The starting design was a 91-residue minibinder of four helices, modeled against a NUDIX hydrolase from Streptomyces. Its second helix lay across the target's strands and reached a cluster of glutamates, while the other helices mostly met the surrounding loops.

Target sequence: MPRAQWVRTQPQTLLASCVLVLDRQDRVLLLRYGPGNPSSGSWWLPGGMLDHGEDPWAAARREMLEETGIEIGPEPVLLGIGHRGDVLGTGPVLDCLFHAGTLTEGVRVRLSEEHDRHGLFSLDELDGLRLTARRATLTALHAAARERSVVYLREGLPL

Starting binder sequence: SSAELAAELERQAEIFLERVERARGDPGLLRRLGKKLFFAAEHILSDNLDDPERRRAKARQARARMADVGAAVISDGRPLSGPEFRRYLQQ

The predicted pose of the binder on its target:
């Protein structure tokens, strides 16, 4: 069996990257999906699927710039890895989750057409939001950022 | 309400279909649209929504929108299978 054919017989996963950005009060930057999206009206972290040829940090930087107009980096700080076993019947997704530092005063968010709002929220304020996915994911990532640790998430829940 | 959810999903579908039509004939733009759709929707089935009916309705909509992207890609309107859609996204 040729190597290329053999590779396609192996376990396959899509890759996504998300970015946790905090302000000086440790509030989390979230974006609300706009019209034309199945998740319209719900809030989640900046992020997206990897493009071909990217590593997860490159994708995180690109998505952050596209979705907020903010350049992050240059050095990655890994907060976690998340595994979702089957998404919409397409198989698994592995999420790579990064801490992108602290927003400084004067930095402005410029949204793409995918989102219609942005905001900075404390963990207590999450109860007032419709979230795209689990609150426990955000809580775990926030704790990991504060503790300078790395979390493993299974189906959005910390292990 | 049920009626409010149905109206919301119909408006979302109309807006999404306009995006697909703008991207028709541009493989790079269609692939980007498919990636954005998938990322935004990827958590729906594993989400913590309190309303299972809402979760199922949004999952159905996400699958329908995947089919819309597939119809634009393969031109005969047939939806891509999960593995086909994944392969398309990885290009």
């Amino acid at each position: 069996m040729p190597r290329a054919q053999w590779v396609r017989t192996q376990p396959q996963t899509l890759l996504a990257s998300c970015v946790l950005v905090l302000d000086r009060q440790d509030r989390v930057l979230l974006l609300r999906y706009g019209p034309g999206n199945p998740s319209s009206g719900s809030w989640w972290l900046p992020g997206g699927m990897l493009d071909h040829g990217e590593d997860p940090w490159a994708a995180a930087r690109r998505e952050m710039l596209e979705e907020t107009g903010i350049e992050i980096g240059p050095e990655p700080v890994l907060l976690g890895i998340g595994h979702r076993g089957d998404v919409l019947g397409t198989g698994p997704v592995l999420d790579c989750l990064f801490h992108a530092g602290t927003l400084t005063e004067g930095v402005r968010v410029r949204l793409s057409e995918e989102h219609d709002r942005h905001g900075l929220f404390s963990l207590d304020e999450l109860d007032g939001l419709r979230l795209t996915a689990r609150r426990a994911t955000l809580t775990a990532l926030h704790a990991a950022a504060r503790e300078r640790s790395v979390v493993y998430l299974r189906e959005g829940l910390p292990l | 309400s049920s009626a409010e959810l149905a109206a919301e999903l119909e408006r979302q579908a109309e807006i999404f279909l306009e995006r697909v039509e703008r991207a028709r004939g541009d493989p790079g733009l269609l692939r980007r649209l498919g990636k954005k759709l998938f990322f935004a929707a990827e958590h729906i089935l594993s989400d913590n929504l309190d309303d299972p009916e809402r979760r199922r309705a949004k999952a159905r909509q996400a699958r329908a929108r995947m089919a819309d992207v597939g119809a634009a890609v393969i031109s005969d309107g047939r939806p891509l299978s999960g593995p086909e859609f994944r392969r398309y996204l990885q290009q």

On that central helix, Phe38 and Phe39 covered a largely nonpolar surface, and Lys35 and Lys36 paired with acidic target residues. All structures and binding effects described here were computed, and none was tested by experiment. Each step made one or two swaps in the parent, the best design up to that point, and they were dropped unless they improved on it.

## Step 1: Position 36

Lys36→Tyr made predicted affinity fall steeply. The lysine had formed salt bridges with the target's Glu63, Glu66 and Glu67, and the variant could not be placed reliably. A neutral ring was probably a poor substitute for a flexible cation among so many carboxylates.

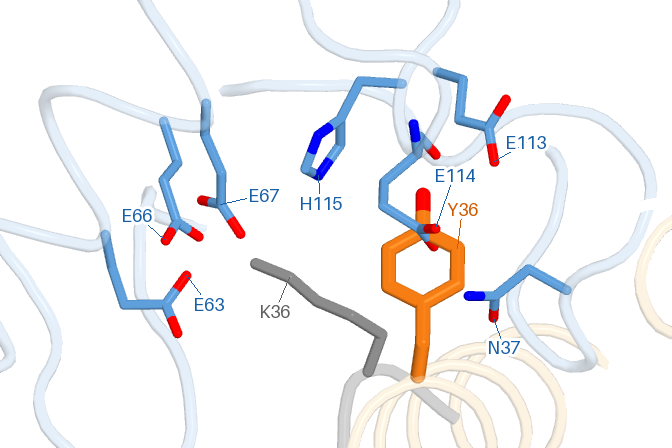
Lys36→Tyr laid onto the parent's pose near target Glu63, Glu66 and Glu67, with the old side chain gray, the new one orange and target residues blue. These views use one predicted model apiece and draw its polar contacts as dashes; only those that persist from model to model count as bonds in the text.

## Step 2: Position 86

Arg86→Phe was predicted to strengthen binding and gave a new parent. In helix 4, arginine had touched target Leu14 and hydrogen-bonded to the backbone of Thr90. Phenylalanine lost that bond but rested against both residues, along with target Gln12, Thr13, Gly91 and Pro92. Broad packing apparently suited this patch better.

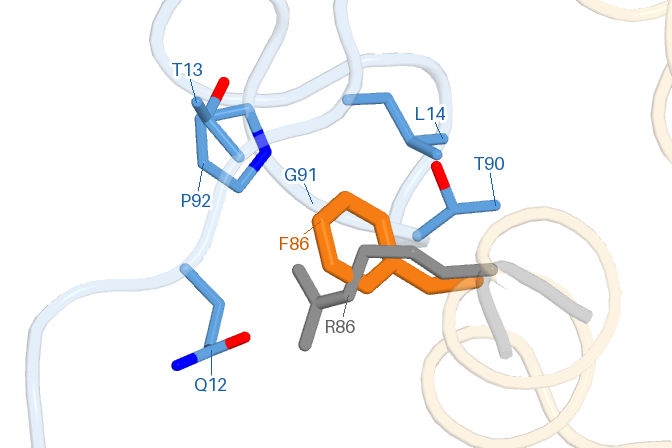
Arg86→Phe with target Gln12, Leu14, Thr90 and Pro92.

## Step 3: Positions 39 and 63

Computed binding went down with Phe39→Lys/Arg63→Val. Lysine gained a salt bridge to target Glu67 and hydrogen bonds to Tyr33 and the Gly47 backbone, but lost the ring's contacts with Ala16, Cys18 and Met49. In helix 3, valine only grazed target Leu88, where arginine had packed. Either loss may have outweighed the polar gains.

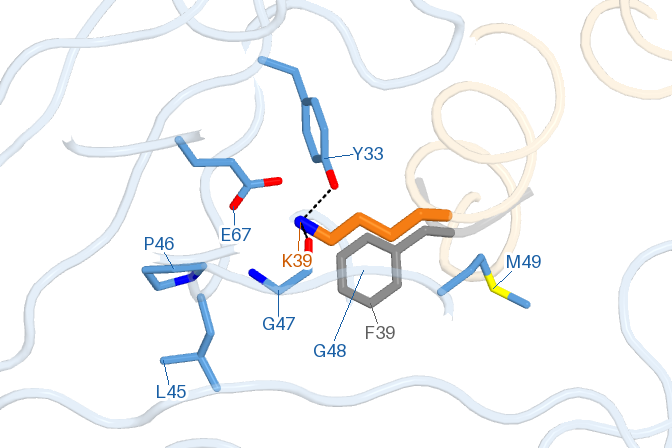
Phe39→Lys with target Tyr33, Gly47, Met49 and Glu67.

## Step 4: Position 43

His43→Val was predicted to be severely damaging. From helix 2, histidine had hydrogen-bonded to target Arg84 and lain against Thr132 and Ala133. Valine kept only a faint touch on Thr132, suggesting that the site needed more reach and a polar group.

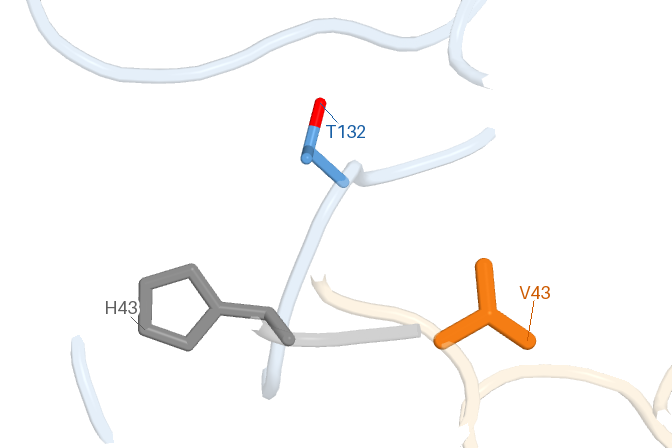
His43→Val beside target Thr132, with the parent laid onto the new pose.

## Step 5: Positions 43 and 45

The His43→Tyr/Leu45→Met variant was expected to be a weaker binder. Tyrosine preserved histidine's packing and added target Trp44, but lacked the hydrogen bond to Arg84. Methionine met target Leu88 as leucine had. The missing bond was a plausible cause, though neither swap was tried alone.

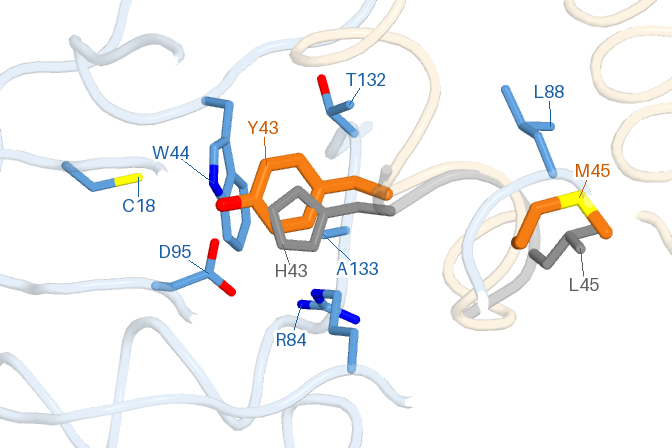
His43→Tyr/Leu45→Met with target Trp44, Arg84, Leu88 and Thr132.

## Step 6: Positions 54 and 82

With Arg54→Leu/Gly82→Asp, predicted affinity fell. Leucine removed a positive charge near target Arg130 but found no lasting contact, and aspartate, like glycine, only skimmed the loop around target Thr90. Binder Asp50 also lost its salt bridge to Arg130, which may have offset any relief from repulsion.

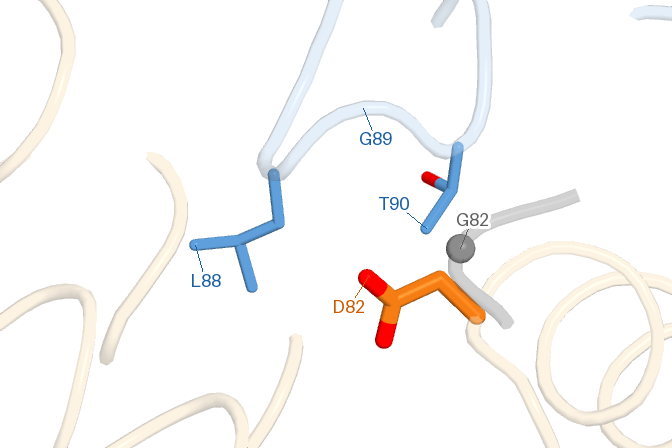
Gly82→Asp near target Leu88, Gly89 and Thr90.

## Step 7: Positions 16 and 59

Phe16→Gln/Ala59→Leu sent computed binding sharply down, leaving no trustworthy model of the complex. Binder Phe16 had rested on target Gly36, and binder Ala59 had just reached target Leu88. Losing the ring or crowding the alanine's space could each have unsettled the fit.

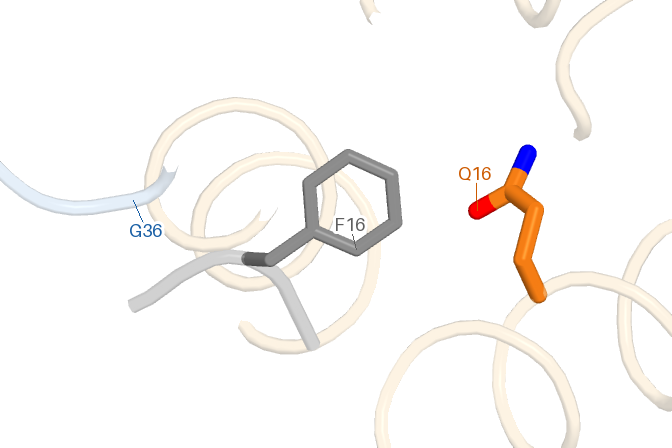
Phe16→Gln laid onto the parent's pose beside target Gly36.

## Step 8: Position 49

Predicted affinity rose with Leu49→Asn, and the swap was carried forward. This binder loop residue exchanged packing against target Arg130 for a hydrogen bond to the backbone of Leu129, while binder His43 gained contact with target Trp44. A small amide seemed a better match for accessible backbone than a hydrocarbon.

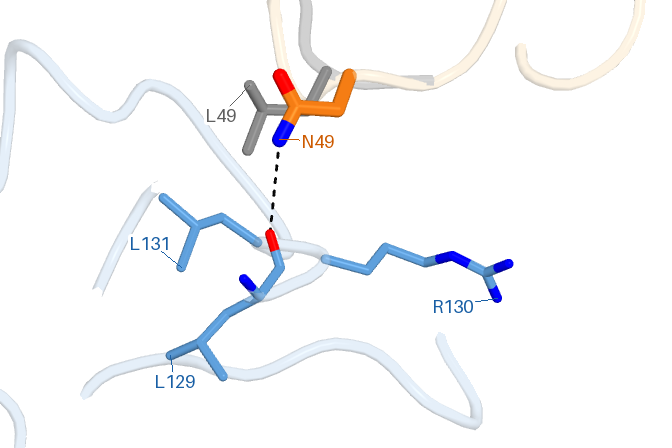
Leu49→Asn with target Leu129, Arg130 and Leu131.

## Step 9: Position 24

Arg24→Ala was predicted to weaken binding greatly. Neither residue at this loop position made steady contact with the target, so local contacts did not explain the result. Elsewhere, binder Ser46 lost a hydrogen bond to target Arg84, possibly through an indirect change in the binder's shape.

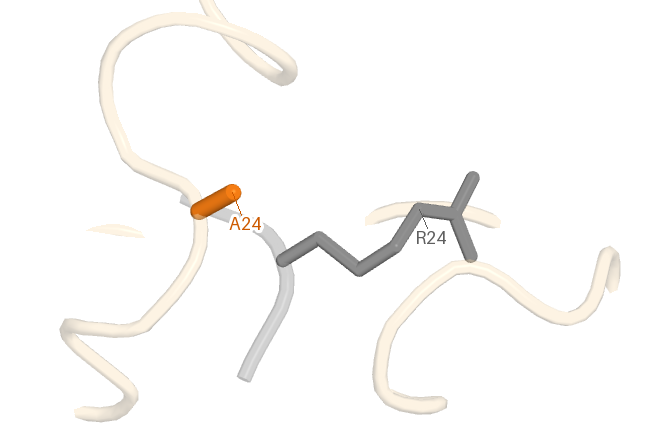
Arg24→Ala, with no target residue near enough to be drawn.

## Step 10: Position 37

Leu37→Phe was predicted to be damaging. The ring, on helix 2, kept leucine's contact with target Pro38 and added Asn37. Neighboring contacts shifted too: binder Leu9 and Ile44 now met Pro38, while binder Ala62 left it. The extra bulk may have disturbed an already snug fit.

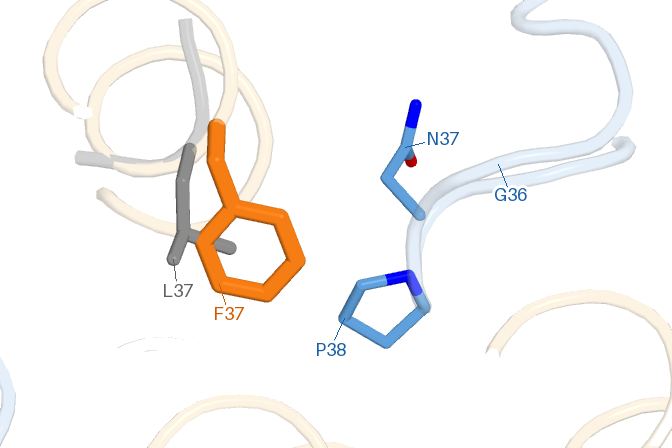
Leu37→Phe with target Gly36, Asn37 and Pro38.

## Step 11: Position 39

After Phe39→Gln, predicted affinity fell a long way. Glutamine hydrogen-bonded to the backbone of target Gly47 and still touched Gly48, but gave up Ala16, Cys18 and Met49. Lysine had lost the same contacts, and this single swap pointed more directly to a need for nonpolar coverage.

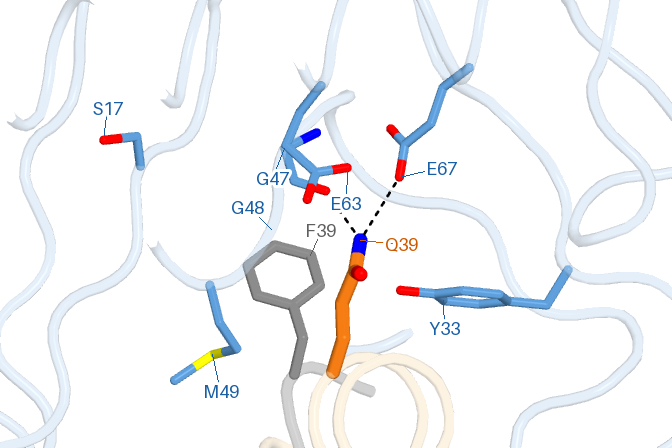
Phe39→Gln with target Gly47, Gly48 and Met49.

## Step 12: Positions 39 and 62

Phe39→Pro/Ala62→Leu was expected to give a much weaker binder, and its placement was uncertain. Proline removed the aromatic ring and probably distorted helix 2, since it cannot donate a backbone hydrogen bond. Leucine may also have been too large where alanine had met target Pro38.

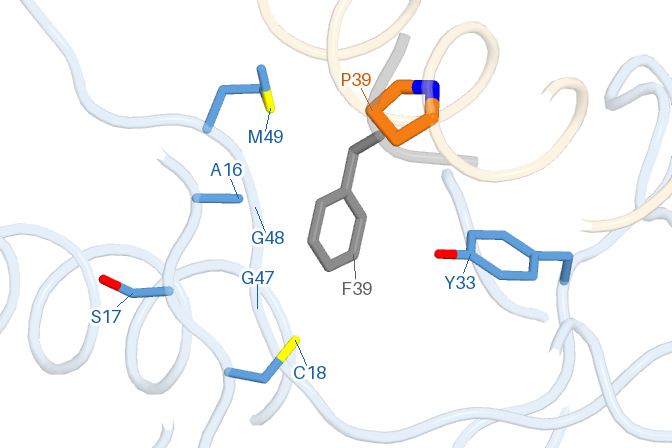
Phe39→Pro with target Ala16, Cys18 and Met49.

## Step 13: Positions 47 and 66

Asp47→Glu/Met66→Ile was predicted to be tolerated, with essentially no change, so the parent stayed. Contact loosened between binder residue 47 and target Arg134, and between binder residue 66 and target Thr90. Both swaps conserved chemical character, which may have kept the effect small.

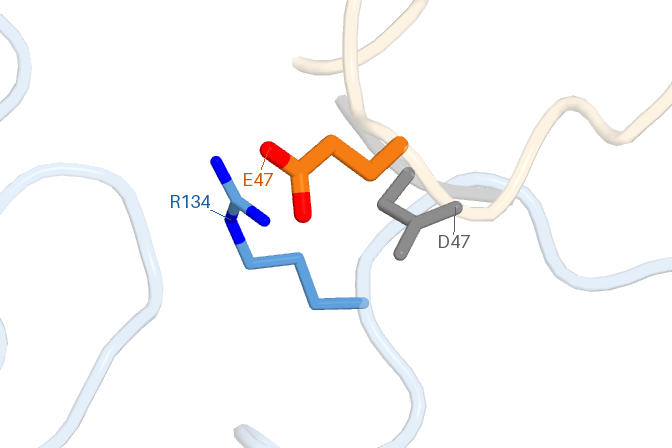
Asp47→Glu beside target Arg134.

## Step 14: Position 86

The reversal Phe86→Arg brought computed binding down. Arginine hydrogen-bonded to the backbone of target Gln12 and kept Leu14 and Thr90, but no longer covered Thr13, Gly91 or Pro92. The preference for a ring thus held in a second background.

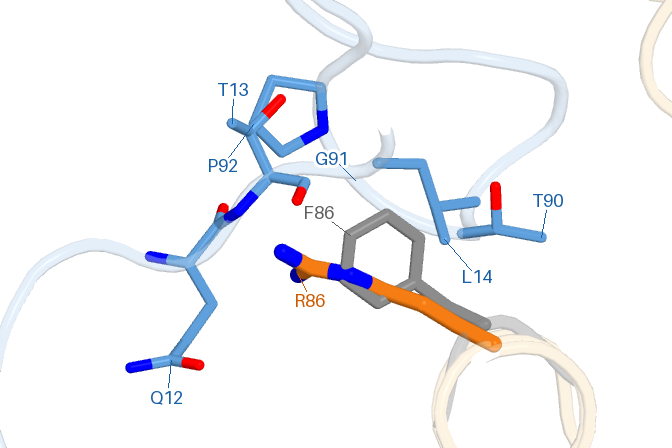
Phe86→Arg with target Gln12, Leu14, Thr90 and Pro92.

## Step 15: Positions 49 and 58

Asn49→Asp/Lys58→Asn was predicted to be highly damaging, and no dependable arrangement emerged. Aspartate could not donate a side-chain hydrogen bond to the backbone of target Leu129 as asparagine presumably had. Binder Lys58 had only brushed target Pro38 and Ser39, but its loss might also have mattered.

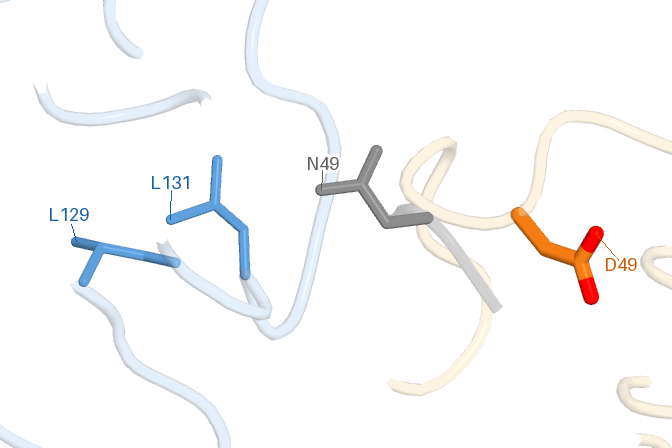
Asn49→Asp with target Leu129 and Leu131.

## Step 16: Positions 50 and 63

Computed binding went far down with Asp50→Trp/Arg63→Asn. Tryptophan lay against target Arg130, which aspartate had scarcely reached, and hydrogen-bonded to the Leu131 backbone. However, binder residues 63 and 45 both lost target Leu88, and binder His43 stopped packing against target Arg84. Gains at the loop may have come at the helices' expense.

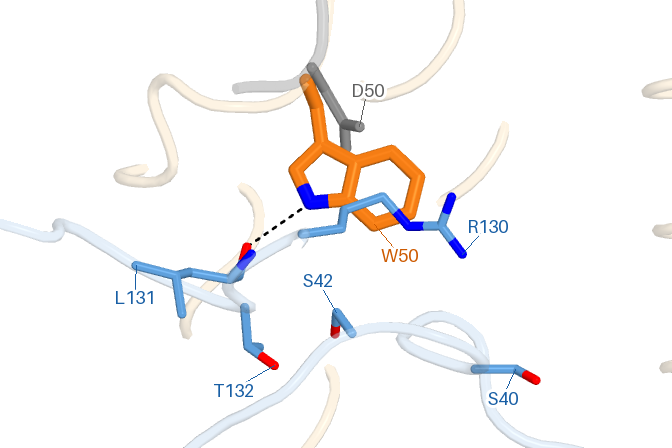
Asp50→Trp with target Arg130, Leu131 and Thr132.

## Step 17: Positions 12 and 42

Gln12→Asp/Glu42→Arg was predicted to be advantageous, and both swaps were kept. Binder Glu42 had paired with target Arg84 but sat near the like-charged Asp95. Arginine instead formed a salt bridge with Asp95 and still lay against target Val87 and Val93. In helix 1, aspartate traded glutamine's contacts with target Asn37 and Pro38 for hydrogen bonds to Ser40 and the Gly36 backbone. Either swap could have supplied the gain.

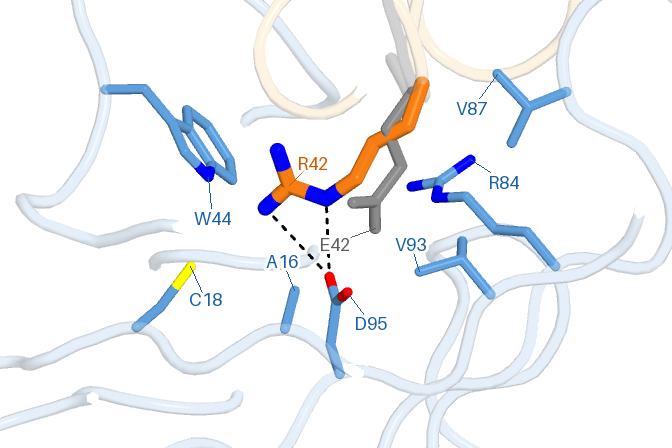
Glu42→Arg with target Arg84, Val87, Val93 and Asp95.

## The resulting design

The best design came from step 17 and carried Gln12→Asp/Glu42→Arg/Leu49→Asn/Arg86→Phe. It was expected to be a much stronger binder than the starting design, and its interface was modeled with confidence.

Final binder sequence: SSAELAAELERDAEIFLERVERARGDPGLLRRLGKKLFFAARHILSDNNDDPERRRAKARQARARMADVGAAVISDGRPLSGPEFFRYLQQ

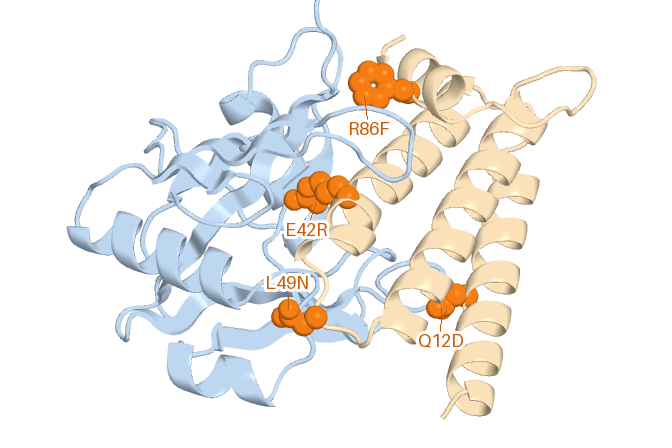
The final complex, with the target pale blue, the binder pale orange and side chains that differ from the start as orange spheres.

The predictions favored an interface carried by binder helix 2. It called for a cation at 36 facing the target's glutamate cluster, a nonpolar ring at 39 over target Ala16, Cys18 and Met49, and histidine at 43 beside target Arg84. On the binder's flanks, the models preferred phenylalanine at 86, leucine over a larger ring at 37, and asparagine at 49, although its hydrogen bond was absent from the final model. Arginine at 42, facing target Asp95, and aspartate at 12 were favored as a pair.

The predictions disfavored polar replacements for binder Phe39, even those that made new hydrogen bonds, as well as tyrosine at 36 and valine at 43. They also cautioned against treating residues outside the interface as free to change, since removing binder Arg24 was very costly to computed binding.